Researcher: The target is the bacterial thiamine biosynthesis protein ThiS: MTDTITINGQPQAYSQPQTVLQLLQSLKAPVTGVAVAVNDRIIPKSHHAELQITAGDRVEIVHAVGGG

The starting nanobody, numbered sequentially like the target, is: QVQLQESGGGLVQAGGSLRLSCAASGHTSSIEAVGWFRQAPGKEREFVGAIDFDDDTASYADSVKDRFTISRDNAKNTVYLEMNNLKPEDTAVYYCAAAVLVEDPGGGLVRINYWGQGTQVTVSS

The two are predicted to dock like this:
Amino acid sequence: MTDTITINGQPQAYSQPQTVLQLLQSLKAPVTGVAVAVNDRIIPKSHHAELQITAGDRVEIVHAVGGG
Amino acid sequence: QVQLQESGGGLVQAGGSLRLSCAASGHTSSIEAVGWFRQAPGKEREFVGAIDFDDDTASYADSVKDRFTISRDNAKNTVYLEMNNLKPEDTAVYYCAAAVLVEDPGGGLVRINYWGQGTQVTVSS
């Protein structure tokens, strides 16, 4: 029942525990210049390395634009 | 405790602009990030973007990048969402949320998101 997560609305297999930071690395996404929400809760960048993603989580990843 | 109050919503023609404000009060020094979500009728809430207070980096969903800008004014404890080139599909209730680090009664630290009440943005064709 809960062996998946969703990332930006797309289902993904959830095979092992990982942090937000590890998830970003596994997607080959930039680990800087991103903001993450899990289940509509904003996860500050200082906590990406600590927060564990669990089965059933809804993850949304957004990116900084260039030129700032 | 942190309280958030959105303002600046309204009715605007397609192609137009609005600036939403998210004014924070209470223990605002504990805020680590502020972001914007929106929810259109019959749809799931969507993460629009956020600004992280550590380095003032703003990030955006692909659907709004290049049209929306998030900024903040520390003197006023306010975060802004500037929306340009608005489209009818941007019609939604917009919510701001703050990620806050608070001390648990047991002495640990917990992260809580506080939410505003939402402000309606309606974009007519």

Modeller: All structures and outcomes here are computed, with binding judged from predicted interfaces rather than measured.

Researcher: What happens with isoleucine in place of the binder's Thr57, in CDR2?

Modeller: Thr57 grazes the target's Gly33, Lys45 and Ala64. The mutation is predicted to be beneficial, and this variant becomes the incumbent. Isoleucine makes the same light contacts, so they do not explain the gain, though a nonpolar side chain may suit this edge better.

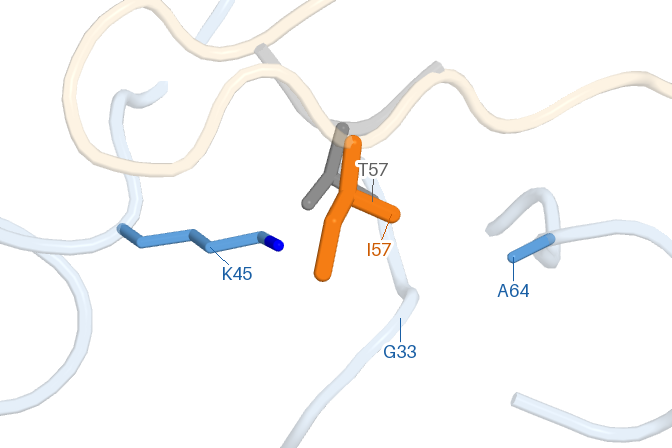
Isoleucine in place of Thr57 near target Gly33, Lys45 and Ala64, with the old side chain gray, the new one orange and the target blue. In every panel, a dashed line is a polar contact in that particular model; only those that persist from model to model count as bonds in the text.

Researcher: How about glutamate for Asp54, tyrosine for Leu109 and histidine for Arg111?

Modeller: Only Arg111 has steady contacts, lying against target Pro44 and His47 and hydrogen bonding to Ser46. The combination is predicted to be neutral and is not kept. His111 retains the packing and bonds to His47 instead, perhaps an even trade. Glu54 skims target Lys45 and Ser46, while Tyr109 finds no lasting partner.

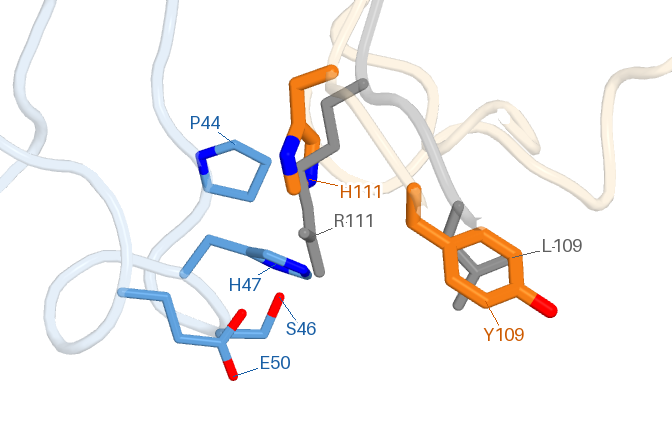
Histidine for Arg111 and tyrosine for Leu109, with target Pro44, Ser46, His47 and Glu50.

Researcher: And phenylalanine for Gly35, asparagine for Ser59 and tyrosine for Asn113?

Modeller: Gly35 brushes target Ile42. Ser59 rests on target Val62 and His63 and hydrogen bonds to the Ala64 backbone, while Asn113 lies against Arg41 and bonds to the Ile42 backbone. By the score, the variant is far inferior. No reliable complex emerges. Crowding is plausible, since all three residues grow, but none can be singled out.

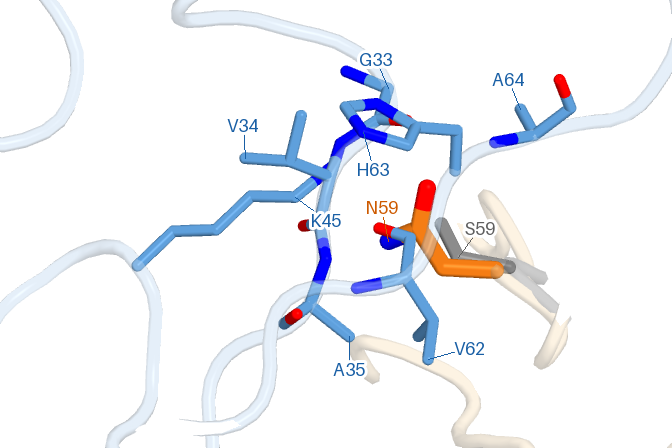
Asparagine for Ser59, overlaid on the incumbent's pose, near target Val62, His63 and Ala64.

Researcher: What about proline alone in place of Ser59?

Modeller: That replaces the serine bonded to target Ala64, and it is predicted to be deleterious. Proline touches more of the target, including Gly33 through Ala35, but cannot donate a hydrogen bond. The neighbouring binder Tyr60 also loses its backbone bond to target His63 and its contact with Val65. The extra packing apparently cannot repay those losses.

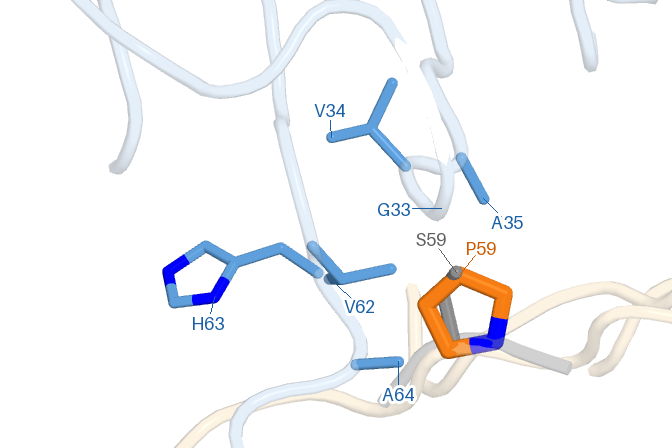
Proline for Ser59, with target Gly33 through Ala35 and Val62 through Ala64.

Researcher: Suppose we combine aspartate for Gly35, asparagine for Ser59 and glycine for Ala97?

Modeller: Gly35 and Ala97 both skim target Ile42, and Ser59 holds the Ala64 backbone. This set is predicted to be strongly deleterious. The binding pose becomes uncertain. Burying a charge beside isoleucine could be costly, though the other mutations may contribute.

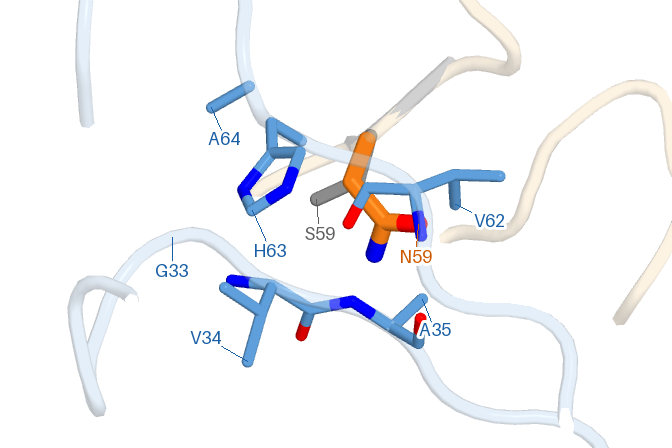
Asparagine for Ser59, overlaid on the incumbent's pose, beside target Ala35, Val62 and Ala64.

Researcher: What does glycine in place of Ala33 do?

Modeller: This CDR1 alanine just reaches target Ile42. The variant is inferior by the score. Glycine has no steady contact, so the methyl group probably helps by covering Ile42 or by restraining the loop.

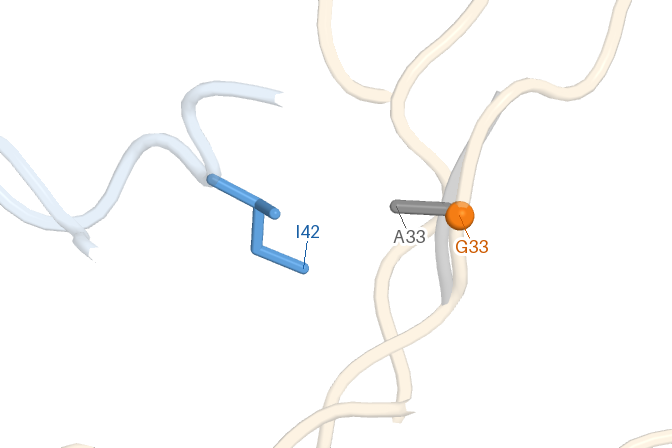
Glycine for Ala33, with target Ile42.

Researcher: And glutamine in place of Asn113?

Modeller: In CDR3, Asn113 leans on target Arg41 and bonds to the Ile42 backbone. Glutamine is superior by the score and joins Ile57 in the incumbent. It keeps both interactions and adds a hydrogen bond to the target's Asp40 backbone, probably because the extra methylene extends the amide's reach.

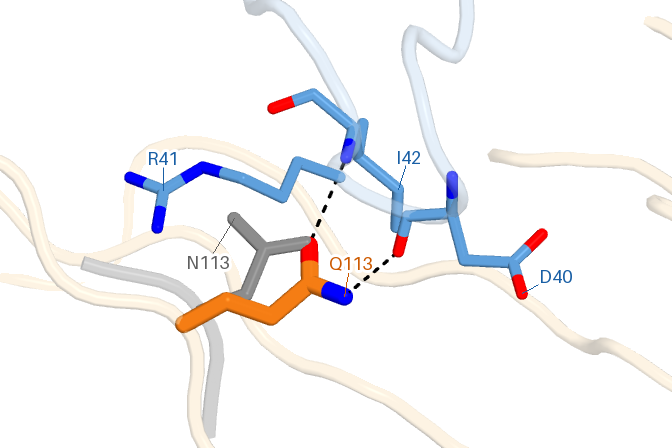
Glutamine for Asn113, with target Asp40, Arg41 and Ile42.

Researcher: How does leucine for Ile57 fare with lysines for Ser59 and Gln113?

Modeller: Ile57 grazes target Lys45 and Ala64, while Ser59 and Gln113 both bond to target backbone. Together the mutations are predicted to be highly deleterious. There is no dependable pose to inspect, but the lysines may disrupt those bonds, and one would bring positive charge near target Arg41.

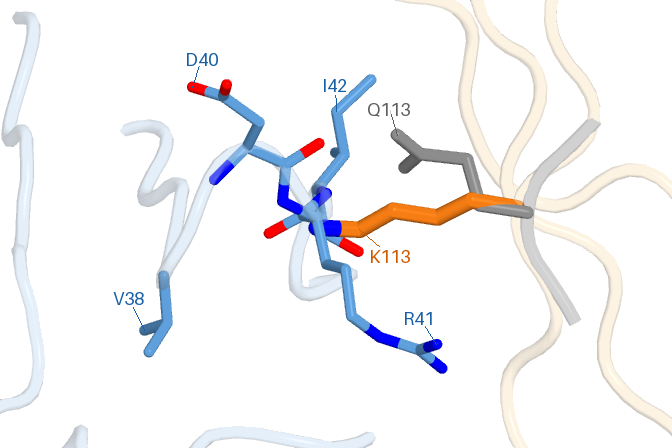
Lysine for Gln113, overlaid on the incumbent's pose, near target Asp40, Arg41 and Ile42.

Researcher: What about arginines for Glu103 and Gly108, with proline for Ile112?

Modeller: None of these CDR3 residues touches the target consistently. The trio is predicted to be beneficial, and all three enter the incumbent. Pro112 lightly meets target Arg41, while the arginines make no steady contact. A stiffer loop or altered charge might help, but the contacts do not say which mutation matters.

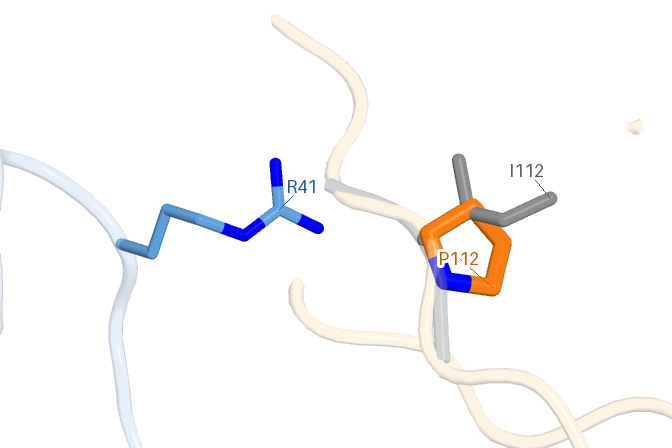
Proline for Ile112, with target Arg41.

Researcher: And proline in place of Ala99?

Modeller: Ala99 sits against target Ile42 and Pro44. The score is essentially unchanged, so alanine stays. Proline meets the same pair, suggesting that either compact, nonpolar residue suits this patch.

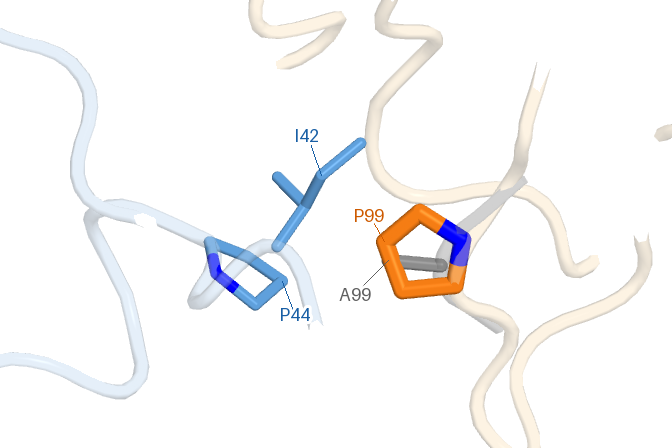
Proline for Ala99, with target Ile42 and Pro44.

Researcher: What happens with threonine in place of the binder's Val34?

Modeller: Its contact with target Ile42 is marginal. The mutation is predicted to be neutral and is left behind. Threonine has a similar branched shape and keeps that faint contact, which probably explains the tolerance.

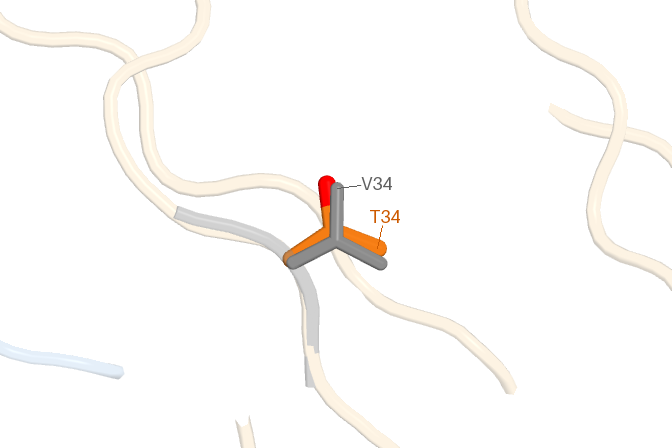
Threonine for Val34, with no target residue close enough to draw.

Researcher: And alanine in place of Val100?

Modeller: Val100 has no regular partner on the target. By the score, the variant is level with the incumbent, which stands. Alanine has no partner either, so trimming this side chain seems to cost the interface nothing.

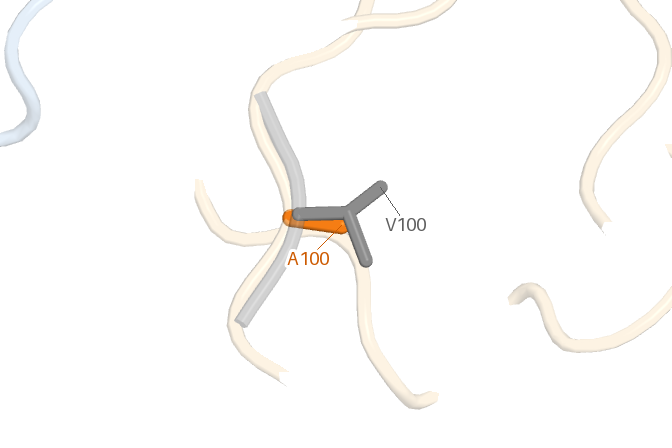
Alanine for Val100, with no target residue near enough to show.

Researcher: What about tyrosine for Ala58, leucine for Ser59 and arginine for Gln113?

Modeller: Ala58 skims target Ala64 and Val65. Ser59 nestles against Ala35, Val62 and His63 while bonding to Ala64, and Gln113 bridges the Asp40 and Ile42 backbones. This variant is much inferior by the score. Its placement is unreliable, possibly because both sets of hydrogen bonds are disturbed.

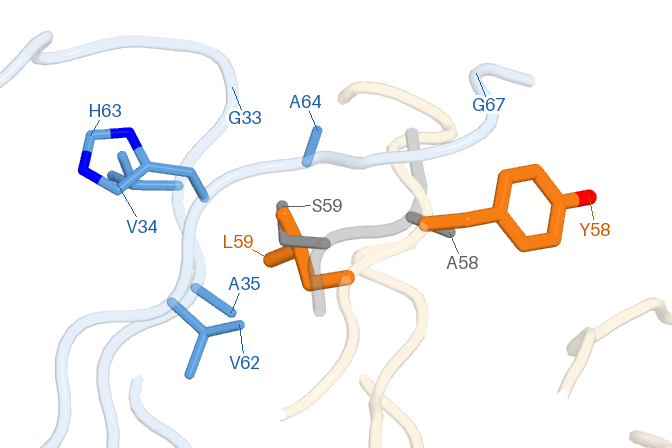
Leucine for Ser59 and tyrosine for Ala58, near target Ala35, Val62, His63 and Ala64.

Researcher: How about tryptophan for Ser59, glutamine for Arg111 and leucine for Gln113?

Modeller: Ser59 and Gln113 hold target backbone, while Arg111 now bonds to target His47 and, through its own backbone, to Arg41. The prediction is strongly deleterious. No convincing pose forms. Tryptophan may be too large and leucine's side chain cannot hydrogen bond, but their effects are not separable.

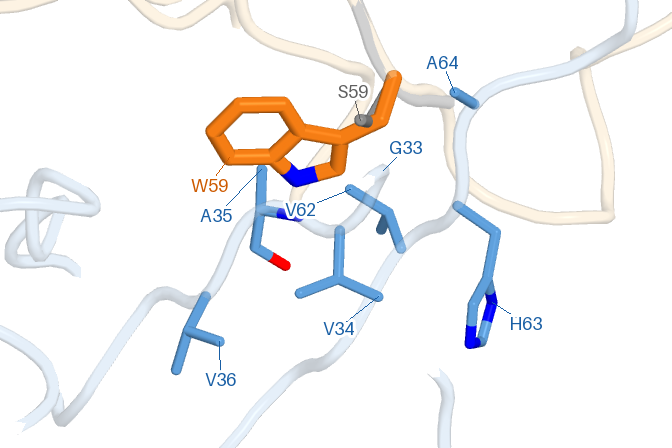
Tryptophan for Ser59, overlaid on the incumbent's pose, near target Ala35, Val62 and His63.

Researcher: What does arginine in place of Gln113 do by itself?

Modeller: It replaces the amide bonded to target Asp40 and Ile42, and the result is far inferior by the score. Arginine still lies against target Arg41, but loses both bonds and puts like charges together. That probably outweighs gains elsewhere, including a salt bridge from binder Arg45 to target Asp40.

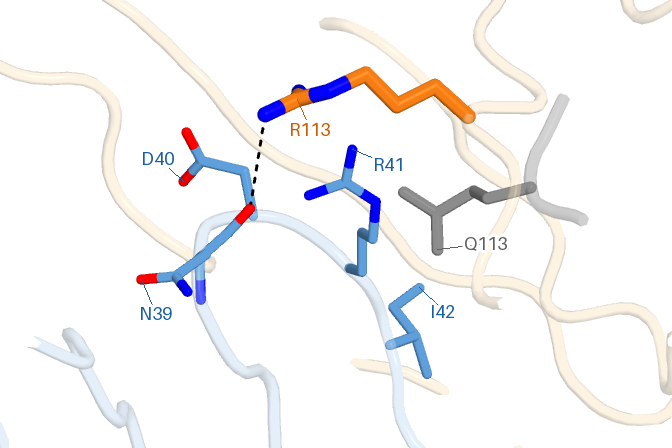
Arginine for Gln113, with target Asn39, Asp40, Arg41 and Ile42.

Researcher: And threonine for Gly35, glutamate for Asp52 and asparagine for Ser59?

Modeller: Gly35 borders target Ile42, Asp52 rests on Lys45 and bonds to its backbone, and Ser59 bonds to Ala64. The combination is predicted to be severely deleterious. The complex cannot be modelled with confidence. Each residue grows where space may be tight, and the blame cannot be divided.

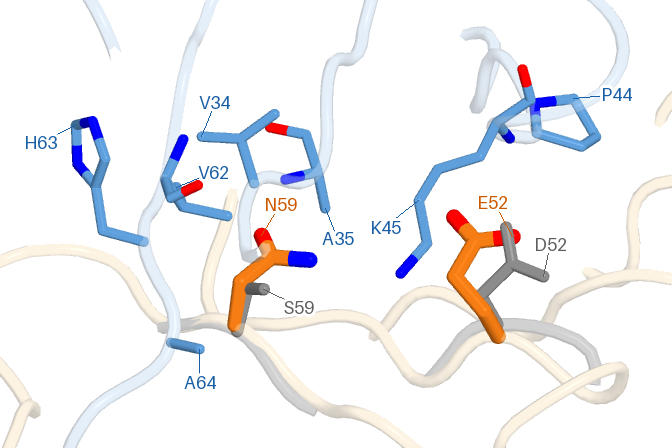
Asparagine for Ser59 and glutamate for Asp52, overlaid on the incumbent's pose, near target Lys45, Val62 and Ala64.

Researcher: What about threonine for Ala58, histidine for Arg111 and asparagine for Gln113?

Modeller: Ala58 grazes target Ala64 and Val65, Arg111 bonds to Arg41 and His47, and Gln113 bonds to Asp40 and Ile42. The score puts this variant far below the incumbent. Thr58 and His111 preserve much of the earlier contact, but Asn113 makes neither backbone bond. The shorter amide is the likeliest cause, though it is not isolated here.

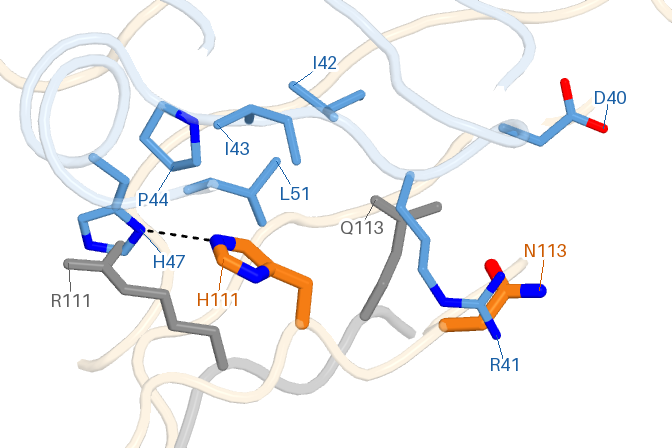
Histidine for Arg111 and asparagine for Gln113, near target Asp40, Arg41, Ile42 and His47.

Researcher: And valine alone in place of Gly35?

Modeller: Glycine only brushes target Ile42. Valine is predicted to be strongly deleterious. It presses against Ile42, but binder Phe37 loses target Ala37 and Ile42, and binder Phe47 loses target Ala35. The added bulk seems to displace these framework rings, consistent with the poor showing of every variant that enlarges position 35.

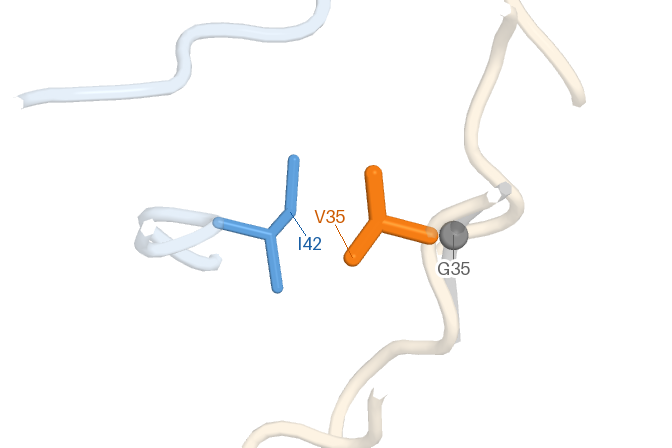
Valine for Gly35, with target Ile42.

Researcher: Which design is best overall?

Modeller: The incumbent carrying Ile57, Arg103, Arg108, Pro112 and Gln113 is far superior to the start by the score, with a confidently predicted interface: QVQLQESGGGLVQAGGSLRLSCAASGHTSSIEAVGWFRQAPGKEREFVGAIDFDDDIASYADSVKDRFTISRDNAKNTVYLEMNNLKPEDTAVYYCAAAVLVRDPGGRLVRPQYWGQGTQVTVSS

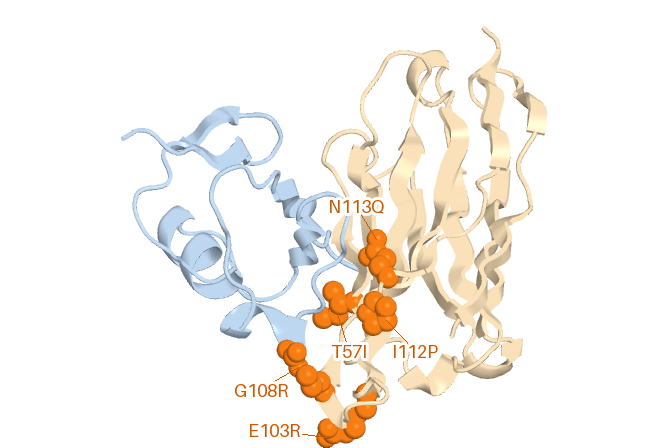
The final complex, with the target pale blue, the binder pale orange and the changed side chains as orange spheres.

Researcher: What does this target want from a binder?

Modeller: The predictions favor framework aromatics, with binder Phe37 over target Ala37 and Ile42, Phe47 along the Ala35 and Val62 strands, and Trp115 against Asp40. Near target Ile42 they favor small residues: glycine at binder position 35, alanine at 33, and alanine or proline at 99.

They also favor hydrogen bonds to target backbone, from binder Ser59 to Ala64, Tyr60 to His63, and Gln113 to Asp40 and Ile42. The modelled interface further places binder Asp52 and Asp55 at target Lys45, Glu32 at Ser46, and Arg111 at His47. Isoleucine is preferred to threonine at 57.

The predictions argue against bulk at 35, proline and probably larger residues at 59, and positive charge at 113 beside target Arg41. Added packing is not favored when it costs backbone bonds or unseats the framework aromatics.